The binder covers a patch of strands and neighbouring loops on an N-acetyltransferase from Bacteroidota, where exposed phenylalanine, valine and leucine side chains lie among polar and charged ones. All structures and outcomes here come from a computational model, so they are plausible predictions that no experiment has checked.

Target sequence: MNKEVILNEAEHRFEIQNPEGIAFVEFNLFRNGIVFTHTEVPPALEGNGLAGALAKHVLEYAKAQNWEVLPLCPYIKGYIDRHDEYKSISSLHREK

Starting binder, a nanobody: QVQLQESGGGLVQAGGSLRLSCAASGRTDSIFAMGWFRQAPGKEREFVATIFWESGITYYTDSVKGRFTISRDNAKNTVYLQMNSLKPDDTAVYYCAAFAAYDDDDSGHPLVVYWGQGTQVTVSS

The predicted pose of the binder on its target:
């Protein structure tokens, strides 16, 4: 099973591609920030840690770009809830 | 800089409908999306729906897909949430959110979320 995360700029998503389907995180970019809108893992790929691998990858990518993150996607938001190291770059974890 | 005014909450029987409204005022030129979150007692605030201002593209959390519709009126800087087929599990305080992007670095936060005061939605069985 392939677990490599690639950036698909044309589709605005980070992907893990396998013959059984594509696991992905969709996003929208702004000059100094990224909005994560949807995470999907095909049923055939569930149970292999792909959503967590995607979450870690996209958050490390945002850190490397010095971007703020708006995690509208429940999976990415939940990942940040459990991983304090990303809370400082999240607009939903810094507010109020 | 941005003020949000929600309305439309209330008490409704299961299976019923409500429409929430949220009007943005102030410095609205930097808003790129608006949306709704909700918070039930004892739970964390969760994403419900968002609409991107320019493109009109929408996103929904899975539990509301097919039942809730987010829309906008750009002339009034207002977003709406039409809630159909309401369930007791939808009971929560619903918060309007506006998402703004700024060019300058004076705050160190180019991406800002503004929150409304919240409106209570109660769905009785």
């Amino acid at each position: 099973m392939n677990k490599e995360v690639i950036l698909n700029e044309a589709e605005h998503r980070f992907e893990i591609q396998n013959p059984e389907g594509i696991a992905f995180v969709e996003f929208n970019l702004f000059r100094n920030g990224i909005v994560f809108t949807h995470t999907e893992v095909p049923p055939a790929l569930e149970g292999n840690g792909l959503a967590g691998a995607l979450a870690k990858h996209v958050l490390e990518y945002a850190k490397a770009q010095n971007w703020e993150v708006l995690p509208l996607c429940p999976y990415i938001k939940g990942y940040i809830d459990r991983h304090d190291e990303y809370k400082s770059i999240s607009s939903l974890h810094r507010e109020k | 800089q941005v003020q949000l005014q929600e309305s439309g909450g209330g008490l409704v029987q299961a299976g019923g409908s409500l429409r929430l409204s949220c009007a943005a005022s102030g410095r609205t030129d930097s808003i790129f999306a608006m949306g709704w979150f909700r918070q039930a007692p004892g739970k964390e605030r969760e994403f419900v729906a968002t609409i991107f201002w320019e493109s009109g593209i929408t996103y929904y959390t899975d539990s509301v897909k097919g039942r809730f519709t987010i829309s906008r009126d750009n002339a009034k800087n207002t977003v709406y949430l039409q809630m159909n087929s309401l369930k007791p599990d939808d009971t929560a305080v619903y918060y309007c959110a506006a998402f703004a992007a700024y060019d300058d670095d004076d705050s160190g936060h180019p991406l800002v979320v503004y929150w409304g005061q919240g409106t209570q939605v109660t769905v009785s069985s």

Residues are numbered sequentially along each chain, not by an antibody scheme. At the outset, the binder's CDR1 and CDR2 loops meet target Phe30 and Val35, its CDR3 reaches target Glu68, Leu70 and Arg94, and its framework rests on target Leu72 and Leu92. This nanobody is the first working design.

## Mutant 1: position 50

Threonine 50, a CDR2 residue lying against target Leu72, changes to isoleucine. Predicted affinity increases, and the change is kept. Ile50 still meets Leu72, while binder Leu111 trades target Leu70 for Ser91. A wholly nonpolar side chain probably suits the neighbouring leucine better than one bearing a hydroxyl.

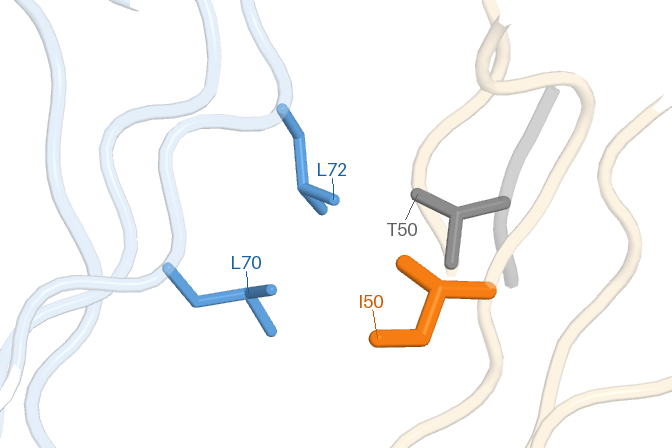
Threonine 50 to isoleucine, with the old side chain gray, the new one orange, and target Leu70 and Leu72 blue. Here and below, any dashes link polar atoms that lie close in one sampled model; a bond that most other predictions lack is treated as absent in the text.

## Mutant 2: position 52

In CDR2, phenylalanine 52 touches target Asn28 and Val35 and is changed to arginine. Predicted affinity decreases sharply. The model cannot place the binder reliably, perhaps because a flexible, charged side chain is a poor partner for the valine.

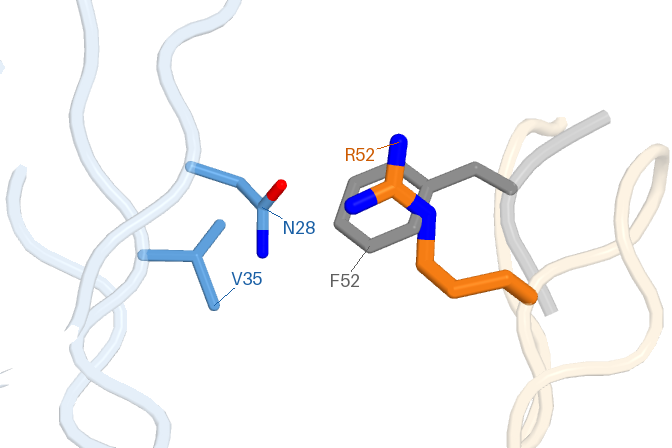
Phenylalanine 52 to arginine, with target Asn28 and Val35.

## Mutant 3: position 110

The change is proline 110 to histidine, at a CDR3 site resting on target Glu68. Predicted affinity decreases. His110 only grazes Glu68, and binder His109 moves its hydrogen bond and packing from target Arg94 to target Asn32. Proline's rigid ring may help hold the loop in shape.

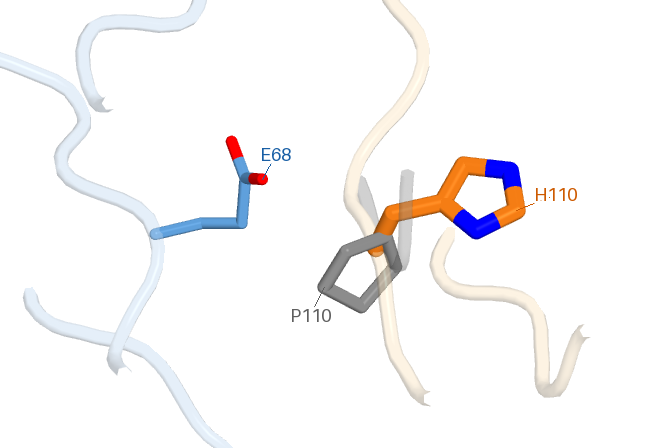
Proline 110 to histidine, with target Glu68.

## Mutant 4: positions 52 and 111

This mutant combines phenylalanine 52 to tryptophan with leucine 111 to proline. Phe52 contacts target Asn28 and Val35; Leu111, in CDR3, contacts target Phe30, Glu68 and Ser91 and makes a backbone hydrogen bond to Arg94. A large decrease in predicted affinity follows, and no dependable binding arrangement emerges. Tryptophan may be too bulky, or proline may distort the backbone, but their effects cannot be separated.

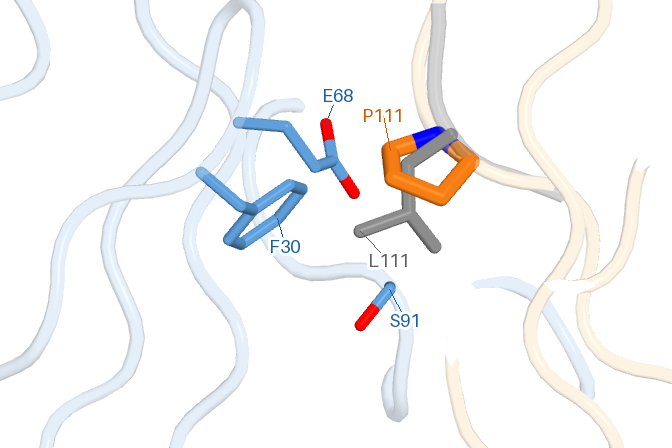
Leucine 111 to proline, with target Phe30, Glu68 and Ser91.

## Mutant 5: position 59

Tyrosine 59 of CDR2, which hydrogen-bonds to target Asn28 and leans on Thr37, changes to tryptophan. Predicted affinity decreases. The larger ring reaches target Glu26, Thr37 and His38, but the hydrogen bond disappears and binder Phe37 leaves target Leu92. Wider coverage apparently does not repay these losses.

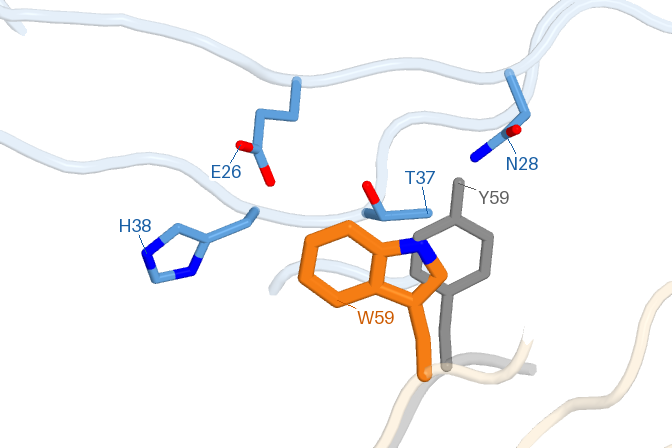
Tyrosine 59 to tryptophan, with target Glu26, Asn28, Thr37 and His38.

## Mutant 6: position 111

Leucine 111 to arginine alters the residue that meets target Phe30, Glu68, Ser91 and Arg94. The result is a decrease in predicted affinity. Arg111 finds no lasting partner, despite the acidic Glu68. The binder shifts, parting its Phe52 from target Asn28 and its His109 from target Arg94. Lost nonpolar contact with Phe30 is a likely cause.

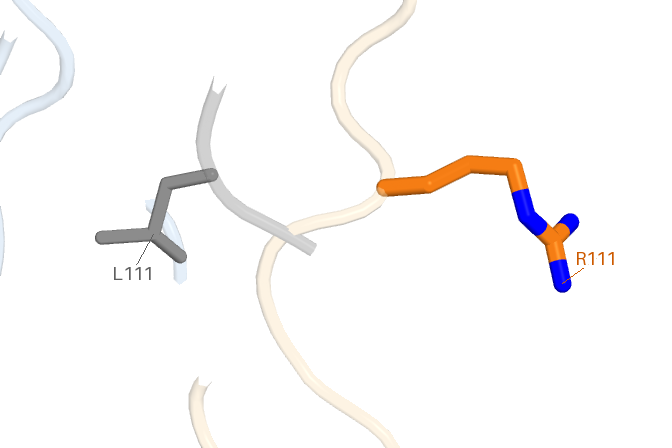
Leucine 111 to arginine, with the old binder laid onto the new pose and no target residue near enough to draw.

## Mutant 7: position 32

In CDR1, phenylalanine 32 sits against target Phe30 and is changed to asparagine. Predicted affinity increases, and this mutant becomes the working design. Binder Asn32 merely brushes target Arg31, but the nanobody resettles: its Phe52 gains target Phe30 and gives up Asn28, its Phe99 gains target Leu92, and its His109 releases target Arg94. Removing one ring may let another fit better against Phe30.

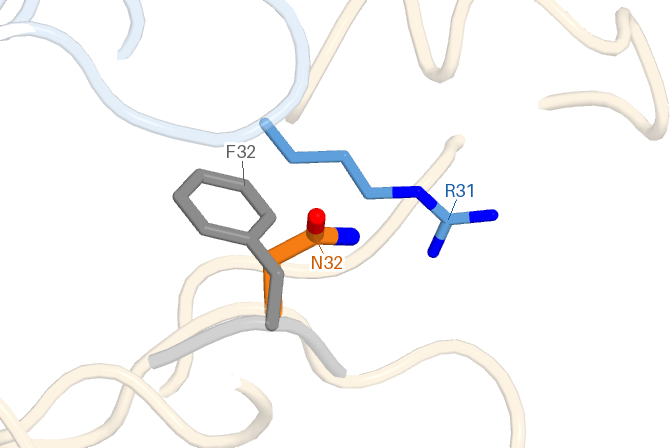
Phenylalanine 32 to asparagine, with target Arg31 and the old binder laid onto the new pose.

## Mutant 8: position 59

Binder Tyr59 now touches target Asn28, Val35 and Thr37, retaining its hydrogen bond to Asn28. On changing tyrosine 59 to histidine, predicted affinity decreases. His59 preserves the hydrogen bond and the Thr37 contact but no longer packs against Asn28 or Val35, suggesting that tyrosine's ring contributes as well as its hydroxyl.

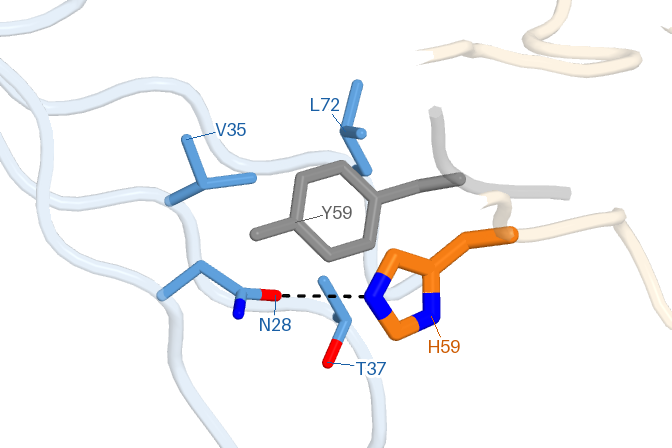
Tyrosine 59 to histidine, with target Asn28, Val35, Thr37 and Leu72.

## Mutant 9: positions 59 and 99

Tyrosine 59 to proline comes together with phenylalanine 99 to leucine. The tyrosine meets target Asn28, Val35 and Thr37, and the CDR3 phenylalanine meets target Leu70, Ser91 and Leu92. Predicted affinity decreases for the pair. In a shifted pose, Pro59 keeps only Thr37, Leu99 touches target Phe30 and Leu70, and binder Leu111 loses its backbone bond to target Arg94. The lost hydrogen bonds may outweigh packing gained elsewhere, though neither change can be blamed alone.

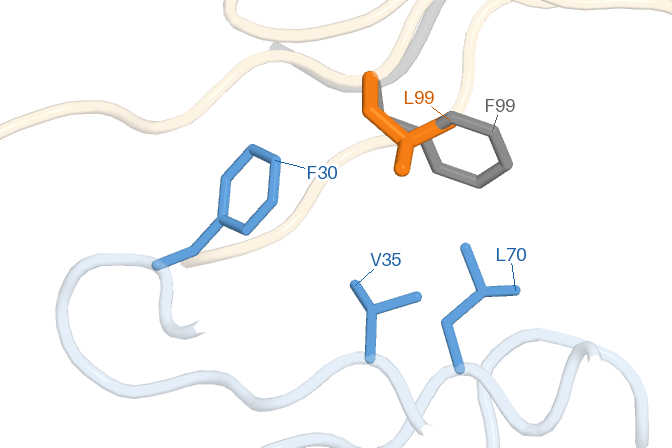
Phenylalanine 99 to leucine, with target Phe30, Val35 and Leu70 and the old binder laid onto the new pose.

## Mutant 10: position 52

Phenylalanine 52 to tyrosine adds a hydroxyl to a ring now set among target Phe30, Val35 and Leu70. Predicted affinity decreases greatly, and the binder's placement becomes uncertain. These nonpolar neighbours probably offer the hydroxyl neither room nor a hydrogen-bonding partner.

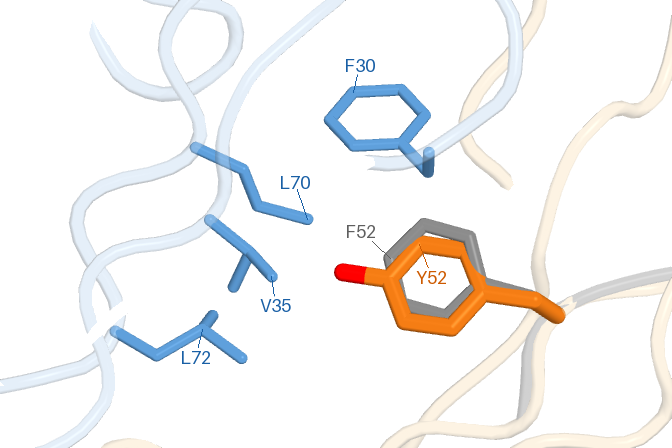
Phenylalanine 52 to tyrosine, laid onto the earlier design's pose, with target Phe30, Val35, Leu70 and Leu72.

## Mutant 11: position 111

Leucine 111, now against target Phe30 and Glu68 with backbone hydrogen bonds to Glu68 and Arg94, changes to aspartate. There is a steep decrease in predicted affinity. Asp111 forms a salt bridge with target Arg31 and stays bonded to Glu68, but loses Phe30 and Arg94. Those losses, and repulsion from the nearby Glu68 carboxylate, likely cost more than the bridge returns.

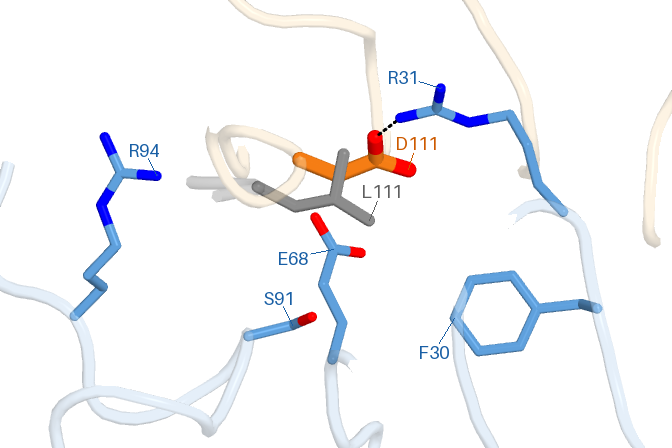
Leucine 111 to aspartate, with target Phe30, Arg31, Glu68, Ser91 and Arg94.

## Mutant 12: positions 99 and 109

Both changes lie in CDR3: phenylalanine 99 to leucine, beside target Leu70, Ser91 and Leu92, and histidine 109 to leucine, beside target Glu68. Predicted affinity increases greatly, and both enter the working design. Leu99 turns to target Phe30, and Leu109 lies against target Asn32 and Glu68. Binder Tyr102 gains target Lys96, while binder Val113 and Trp115 gain target Leu92. The whole loop seems to seat better, but neither leucine is tested alone, so the credit belongs to the pair.

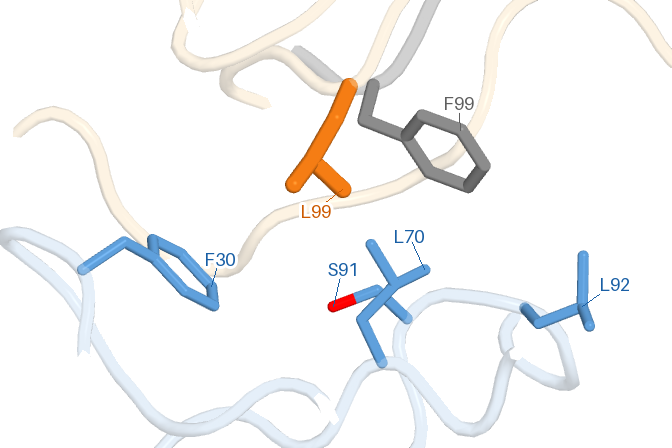
Phenylalanine 99 to leucine, with target Phe30, Leu70, Ser91 and Leu92.

## Mutant 13: position 111

Leucine 111 to tyrosine puts a ring at the site contacting target Phe30, Glu68 and Arg94. Predicted affinity decreases. Tyr111 retains these partners and hydrogen-bonds to the backbone of target Arg31, but loses the backbone bond to Glu68. The hydrogen bond between binder Asn32 and target Asn32 also breaks, as does the salt bridge from binder Glu54 to target Arg31. The ring may crowd this polar edge.

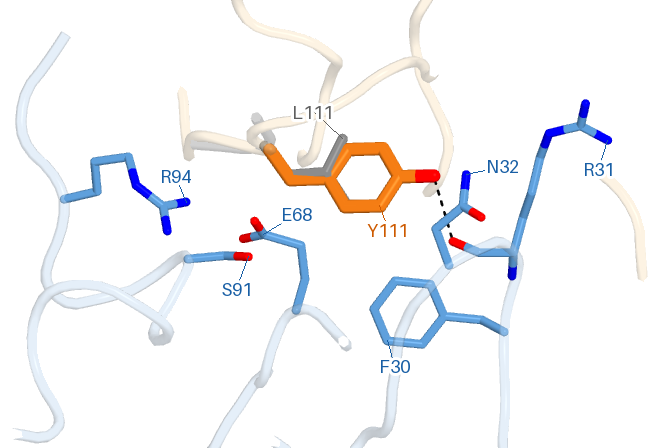
Leucine 111 to tyrosine, with target Phe30, Arg31, Asn32, Glu68 and Arg94.

## Mutant 14: position 110

Proline 110, now resting on target Arg94, changes to alanine. Predicted affinity decreases sharply. Ala110 meets target Arg31 instead, and the binder moves. Its Phe37 and Phe52 gain target Leu72 and Asn28, respectively, but its Asn32, Glu54 and Tyr102 lose their links to target Asn32, Arg31 and Lys96. As with histidine here, a less constrained loop is a plausible explanation.

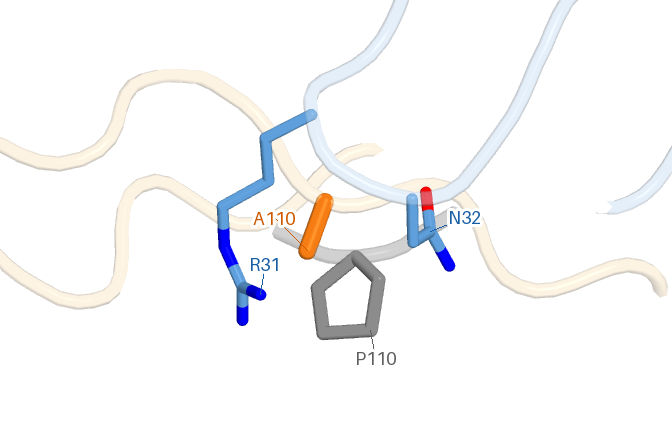
Proline 110 to alanine, with target Arg31 and Asn32 and the old binder laid onto the new pose.

## Mutant 15: position 108

Glycine 108 of CDR3, in only faint contact with target Asn32, changes to phenylalanine. The decrease in predicted affinity is large. The ring scarcely engages that asparagine, and the pose shifts, adding some packing but breaking polar links from binder Asn32, Glu54 and Tyr59. Glycine may permit a turn that a bulky residue resists.

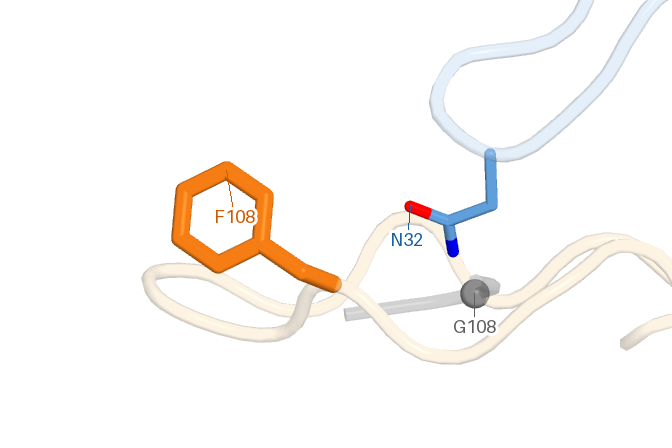
Glycine 108 to phenylalanine, with target Asn32 and the old binder laid onto the new pose.

## Mutant 16: position 52

Phenylalanine 52 to leucine replaces the ring spanning target Phe30 and Val35. Predicted affinity decreases. Leu52 reaches only Val35, so it appears too small to cover both. Binder Glu44 no longer sits near the like-charged target Asp81, but any relief seems insufficient.

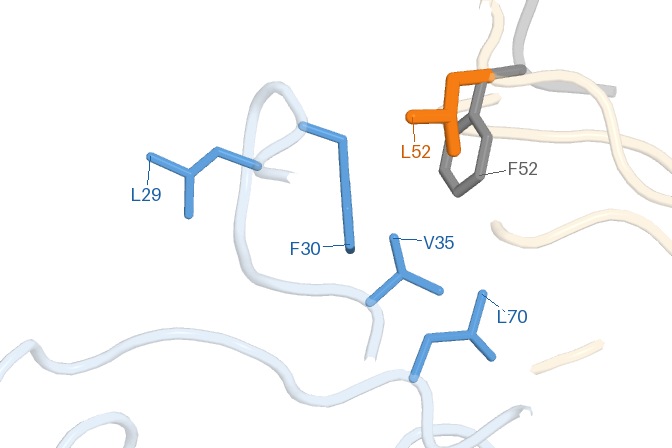
Phenylalanine 52 to leucine, with target Leu29, Phe30, Val35 and Leu70.

## Mutant 17: position 52

At the same contact with target Phe30 and Val35, phenylalanine 52 changes to valine. Predicted affinity decreases steeply. Val52 holds no stable contact, and binder Trp115 loses target Leu92. Shorter still than leucine, valine probably cannot reach the nonpolar surface.

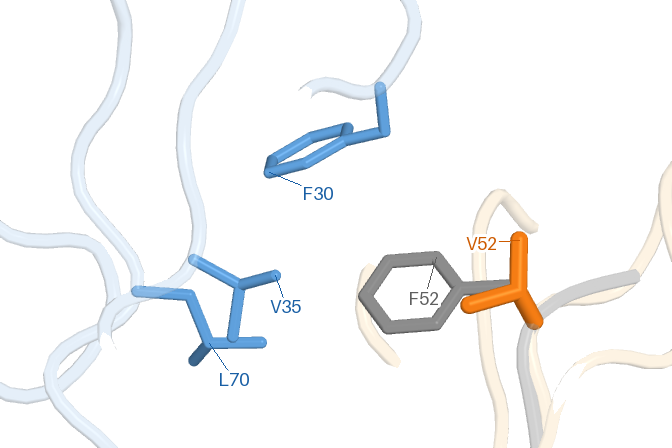
Phenylalanine 52 to valine, with target Phe30, Val35 and Leu70.

## Mutant 18: position 111

Leucine 111 to isoleucine moves a branch on the residue touching target Phe30 and bonded through the backbone to Glu68 and Arg94. A large decrease in predicted affinity results. Ile111 meets target Phe30, Gly33 and Ile34, but both backbone bonds vanish, and the displaced binder loses links made by its Asn32, Glu54 and Tyr102. Branching next to the backbone may disfavor the geometry those bonds need.

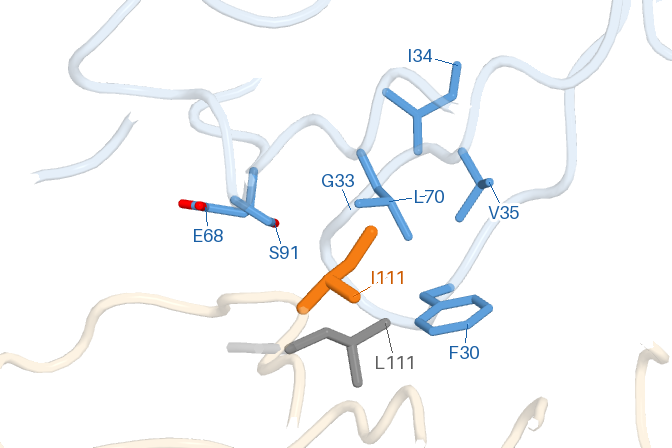
Leucine 111 to isoleucine, with target Phe30, Gly33, Ile34 and Glu68 and the old binder laid onto the new pose.

## The final design and what the target favors

The best design is mutant 12, which carries phenylalanine 32 to asparagine, threonine 50 to isoleucine, phenylalanine 99 to leucine and histidine 109 to leucine. Its predicted affinity is far above that of the start, and its interface is modelled with confidence.

Final sequence: QVQLQESGGGLVQAGGSLRLSCAASGRTDSINAMGWFRQAPGKEREFVAIIFWESGITYYTDSVKGRFTISRDNAKNTVYLQMNSLKPDDTAVYYCAALAAYDDDDSGLPLVVYWGQGTQVTVSS

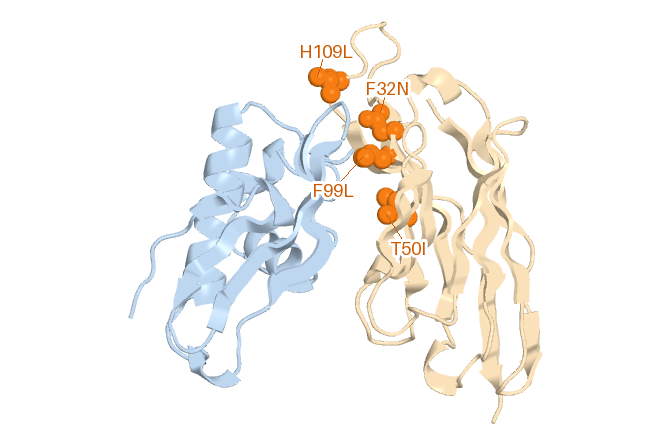
The final complex, with the target pale blue, the binder pale orange and the side chains that differ from the start as orange spheres.

The predictions favor closely fitted nonpolar side chains around target Phe30 and Val35. Binder position 52 prefers phenylalanine to every alternative tried, and position 111 prefers leucine, which combines packing with backbone bonds to target Glu68 and Arg94. Tyrosine at 59 supplies both a ring and a hydrogen bond to target Asn28. Asparagine at 32, isoleucine at 50 and paired leucines at 99 and 109 are favored, while Gly108 and Pro110 probably maintain the shape of CDR3. Around this core, binder Phe37, Phe47, Val113 and Trp115 cover target Leu72 and Leu92, and binder Glu44 and Glu54 pair with target Lys77 and Arg31.

The predictions disfavor charge or altered shape at binder positions 52 and 111, other rings at 59, bulk at 108 and loss of the proline at 110. On this surface, a new contact counts for little if it unseats the rest of the binder.